User: The target is Stress-response A/B barrel domain-containing protein.

Target sequence: MIRHIVFFSARRKEDVETVRTGLQALGDIPHSSVFEVTINTKVDPLSDEIDVVVYAEFADDAALAAYKAHPLYAQTTRKVKPLRELRYSADVVAGA

Starting minibinder: MSEVRITFESNSDKGGESDRRRDRLAELIARLAQKAEGVPSARDVLDLFHEIAREFRALLREQ

Predicted starting complex, target first:
Amino acid sequence: MIRHIVFFSARRKEDVETVRTGLQALGDIPHSSVFEVTINTKVDPLSDEIDVVVYAEFADDAALAAYKAHPLYAQTTRKVKPLRELRYSADVVAGA
Amino acid sequence: MSEVRITFESNSDKGGESDRRRDRLAELIARLAQKAEGVPSARDVLDLFHEIAREFRALLREQ
Repeated sequence: MIRHIVFFSARRKEDVETVRTGLQALGDIPHSSVFEVTINTKVDPLSDEIDVVVYAEFADDAALAAYKAHPLYAQTTRKVKPLRELRYSADVVAGA
Repeated sequence: MSEVRITFESNSDKGGESDRRRDRLAELIARLAQKAEGVPSARDVLDLFHEIAREFRALLREQ
């Protein structure tokens, strides 16, 4: 099982909601068993750079790859990339 | 055993101050990813991120 956790920052404060709603479209992609998007509105100075967190779960690497290959993933990337500054992705692979 | 894989992307590719901030944030996210194995939701992950960020803020205030 893979936990896919992605952290985004918006380049401008007024774009945070647009980034959040844009990223919610990723939930329409099949292959994930859990999908959540959460906005971060009050954080200390280090976390002021993180505005939106995406959390998703996948059964395996094949499911994650299919998710990333879906046309909605590319569409969302085209919409969000000009609006975001940072994207950090962490994949936690559950041990066997 | 759990395995953690980290990927970083930025619209800015300039060095200097931006690189140091990026490295600190990547370190924070790596710590969070190791702990996220036991958390059930994105909200719980965000709460843990805030806790770890407070620890780093205390260290950085000395700068």

Every structure and binding outcome here comes from prediction, not measurement.

What does P40S do in the binder?

Reply: Loop residue P40 has no reliable contacts, since the starting design cannot be placed confidently. The substitution is predicted to improve binding greatly and is kept. S40 only grazes target V34, Y55 and E57, so removing proline may help by freeing the loop.

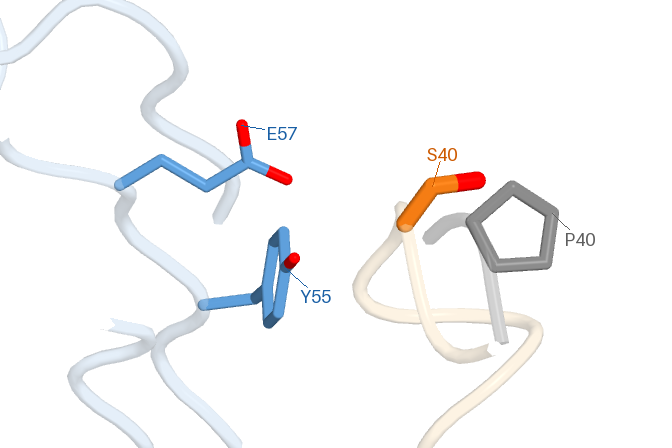
P40S beside target Y55 and E57, with the old side chain gray, the new one orange and target residues blue. Each close-up shows one of several predicted models, with close polar atoms joined by dashes; the text goes by what most predictions agree on, which may be fewer bonds.

User: What about V39A+R54M?

Reply: Loop residue V39 rests against target Y55, its backbone hydrogen-bonding to R3 and Y55; R54, in helix 2, brushes target D44. This design is a far poorer predicted binder. A39 retains the bonds but loses the packing, a plausible cause, while M54 still brushes D44.

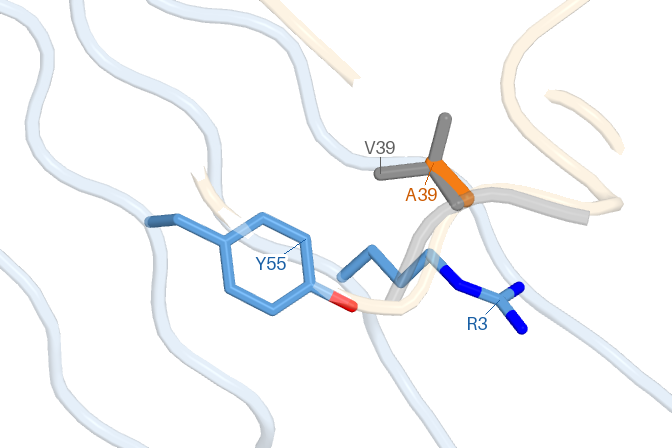
V39A with target R3 and Y55.

User: And I29Y?

Reply: I29, in helix 1, lies against target F7 and Y88. The modelled interaction gets much weaker. Y29 also reaches target I50, but binder I6, R22 and L25 lose contacts, suggesting that the bulky ring disturbs the surrounding fit.

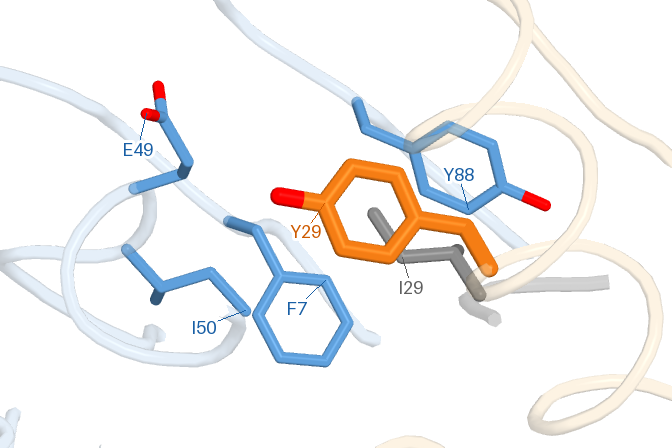
I29Y among target F7, E49, I50 and Y88.

User: How does H50N fare?

Reply: H50, in helix 2, hydrogen-bonds to target N40 and touches V43. The substitution is predicted to be neutral and is set aside. N50 keeps V43 and bonds to target S47 instead, apparently an even trade.

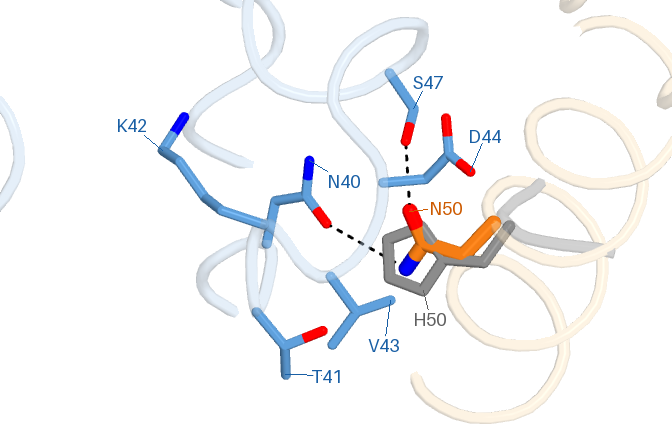
H50N near target N40, V43 and S47.

User: What about S2N+L46V+H50N?

Reply: Alongside H50, L46 meets target T38, N40 and V53, while S2 skims target V92 through G95. The combination is predicted to be beneficial and becomes the best design so far. N2 bonds to target G95's backbone, and V46 exchanges T38 for T41. N50 bonds to target N40, T41, S47 and the backbones of V43 and D44. The smaller valine may let N50 settle in, though individual contributions are unresolved.

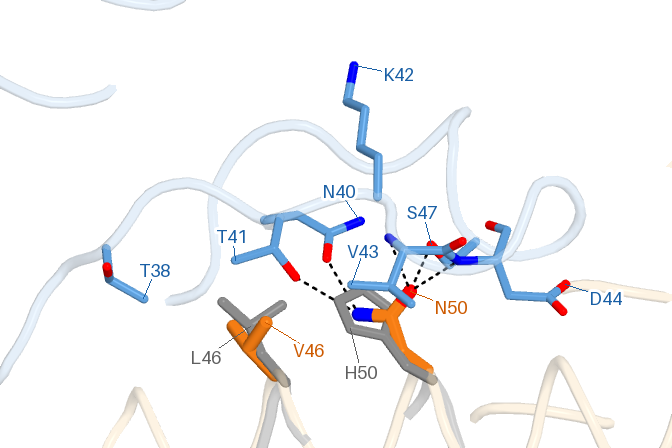
L46V+H50N with target T38, N40, T41, V43, D44 and S47.

User: And F8V+F49W?

Reply: Strand residue F8 contacts target L86 and Y88; F49, in helix 2, contacts target F7, S47 and I50. This design is expected to be a weaker binder. V8 loses L86, while W49 adds a bond to S47's backbone. Either lost packing or tryptophan's bulk could be responsible.

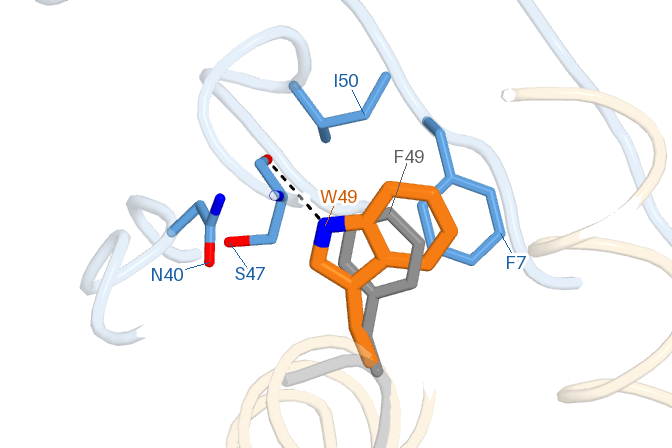
F49W beside target F7, N40, S47 and I50.

User: What does M1S do?

Reply: The terminal M1 hardly touches target V93 and G95. The design is a better predicted binder, so M1S carries forward. S1 is equally peripheral, and binder A36 and E37 lose backbone bonds to target R3, so the contacts don't explain the gain.

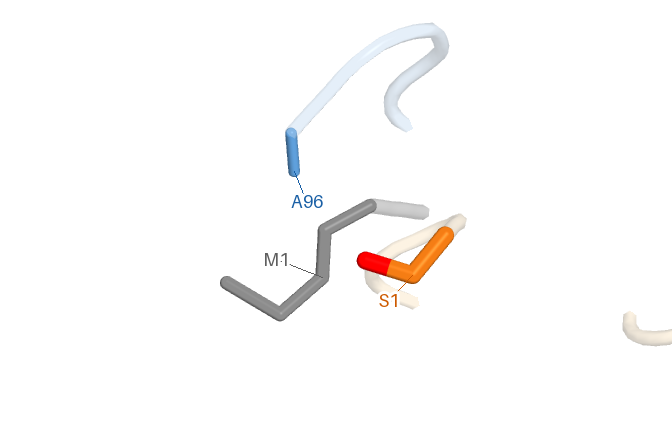
M1S near target A96.

User: And S41M?

Reply: Loop residue S41 lightly touches target E36 and Y55. The substitution is predicted to be strongly deleterious. M41 gains no packing, and binder A36 loses target V92, perhaps because the longer side chain shifts the loop.

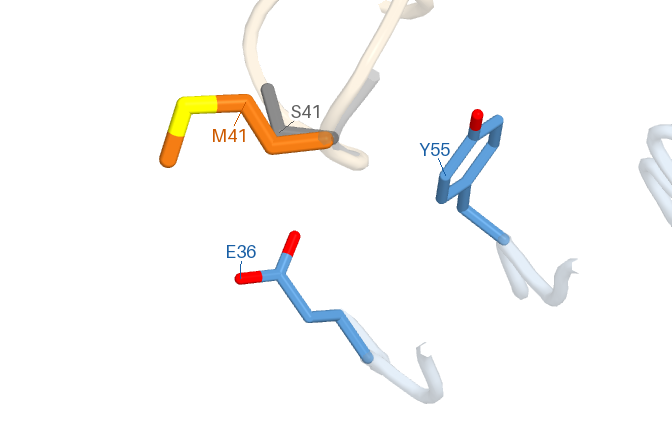
S41M with target E36 and Y55.

User: How about R5Y+A33L?

Reply: Strand residue R5 forms a salt bridge with target D61 and pairs with D91; A33, in helix 1, grazes target A90 and V92. The pair is predicted to impair binding severely. Y5 keeps only the backbone pairing, while L33 presses against A90 and V92. Lost charge attraction and crowding are both plausible causes.

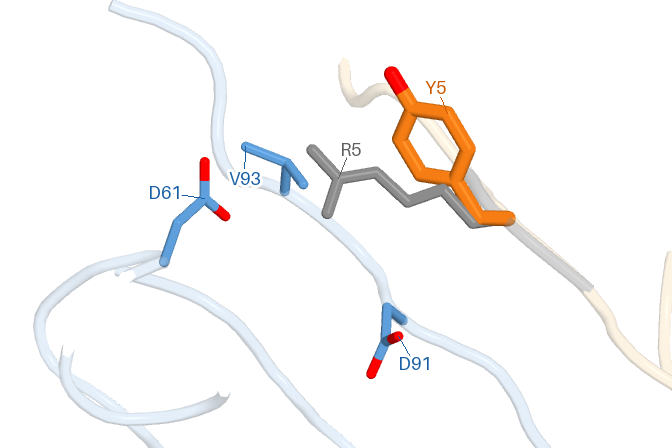
R5Y beside target D61, D91 and V93.

User: What happens with S10Y+R21H+R22W?

Reply: Strand residue S10 hydrogen-bonds to target E85. In helix 1, R21 brushes target E49, and R22's backbone bonds to target Y88. The design is expected to be a far weaker binder, with no dependable placement. Adding bulk while removing positive charge near target glutamates may be the problem.

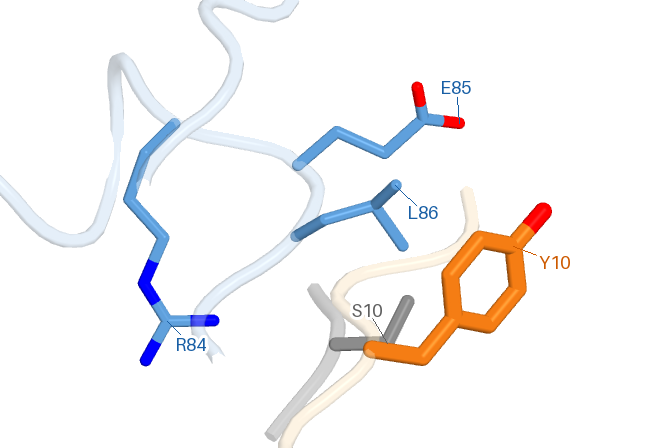
S10Y with target R84, E85 and L86.

User: And I29V+L59E?

Reply: I29 sits against target F7 and Y88; L59, in helix 2, has no consistent target contact. The modelled interaction gets stronger, making this the best design so far. V29 keeps both partners, E59 stays off the interface, and binder L28 gains target S47, although L25 and N50 lose some contacts. Valine may seat the helix better, but L59E could contribute too.

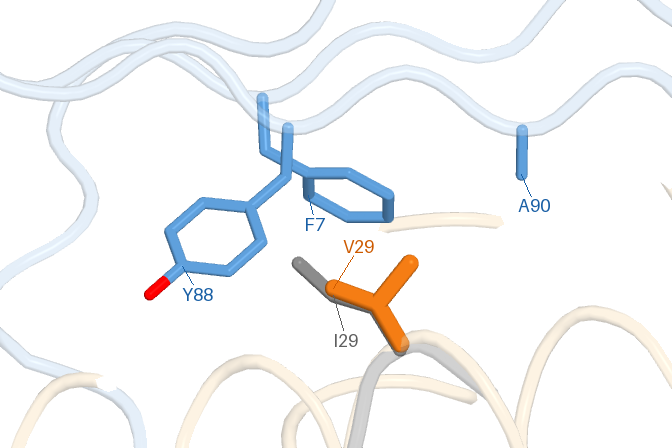
I29V near target F7, Y88 and A90.

User: What about A33K?

Reply: A33 makes only glancing contact with target A90 and V92. Lysine is predicted to be highly deleterious, leaving the binder without a reliable position. A long, charged side chain probably fits poorly in this tight, nonpolar spot, which may also have crowded leucine.

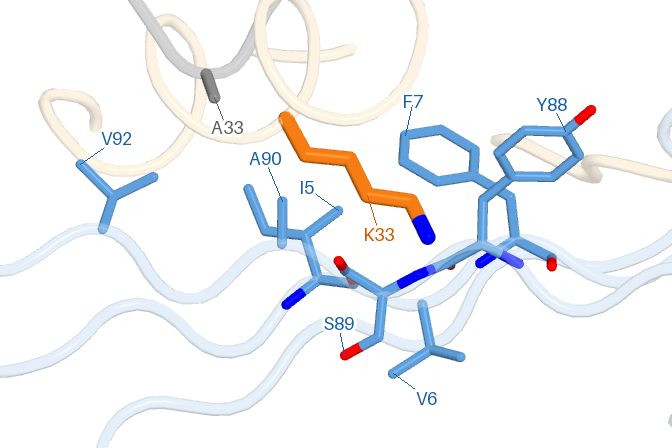
A33K laid onto the earlier design's pose, near target F7, Y88, A90 and V92.

User: And R54E?

Reply: R54 now hydrogen-bonds through its backbone to target D44. Predicted binding is essentially unchanged, and R54 stays. E54 keeps that bond, and binder N50 regains bonds to the target backbone. A backbone contact plausibly tolerates charge reversal, which also points toward V39A in the earlier pair.

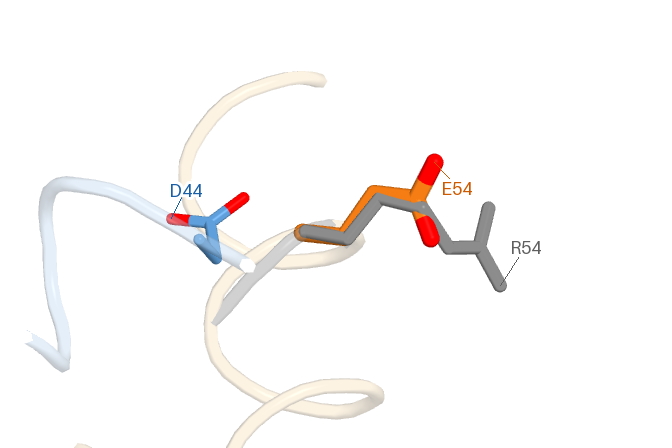
R54E beside target D44.

User: How does V29I+S40P+F56Y fare?

Reply: V29 contacts target F7 and Y88, S40 skims target V34, Y55 and E57, and F56, in helix 2, leans on target L46. This is a much poorer predicted binder. I29 and Y56 keep those partners, but P40 grazes only Y55, and binder A36 and V39 lose contacts. Proline may distort the loop, consistent with P40S, although its effect isn't isolated here.

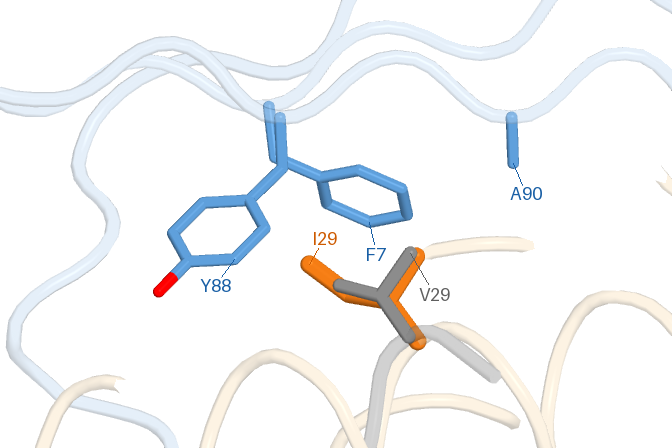
V29I with target F7, Y88 and A90.

User: What about V4N+E9I+V39Y?

Reply: On the strand, V4 brushes target D91 and V92, and E9 forms salt bridges with target R84 and R87. V39 engages target R3 and Y55. The modelled interaction becomes far weaker. N4 packs against V92 and Y39 against target R3, I5 and Y55, but the salt bridges vanish, as do the bond to Y55 and binder E3's pairing with target V93. These losses probably outweigh the added packing.

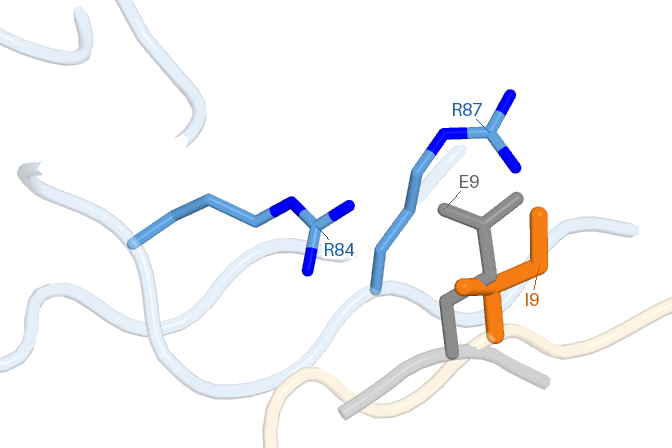
E9I beside target R84 and R87.

User: And S10Q?

Reply: S10 hydrogen-bonds to target E85. The substitution is predicted to be neutral and is not kept. Q10 merely skims target R84, E85 and L86, suggesting that the bond is dispensable.

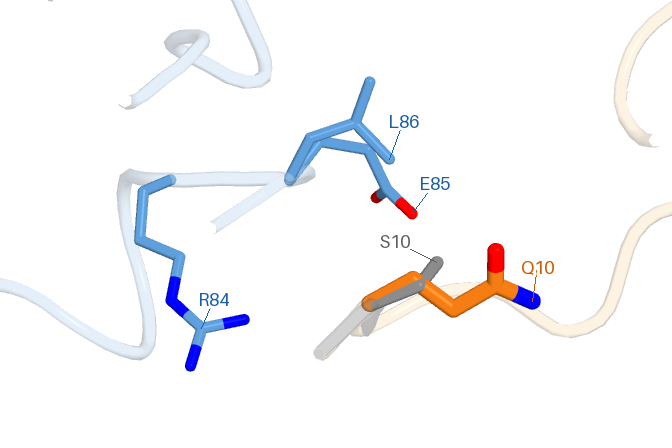
S10Q near target R84, E85 and L86.

User: Which design is best overall, and what does this target want?

Reply: M1S+S2N+I29V+P40S+L46V+H50N+L59E is best, a far better predicted binder than the start: SNEVRITFESNSDKGGESDRRRDRLAELVARLAQKAEGVSSARDVVDLFNEIAREFRAELREQ

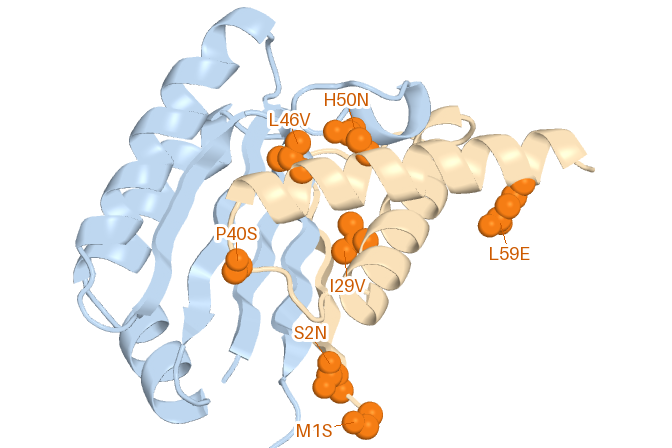
The final complex, with the target pale blue, the binder pale orange and side chains differing from the start as orange spheres.

The predictions favor a binder strand paired along target E85 to V93, with positive R5 facing target D61, aromatic F8 against target L86 and Y88, and negative E9 facing target R84 and R87. They also favor nonpolar V29 and F49 on target F7, compact V39 on target Y55, and V46 beside polar N50 near target N40 and T41. Most of these preferences are inferred from combined substitutions.

Binder positions 33, 40 and 41 appear to suit small side chains, while 10 tolerates glutamine and 54 glutamate. The predictions argue most clearly against tyrosine at 29, lysine at 33, proline at 40 and methionine at 41.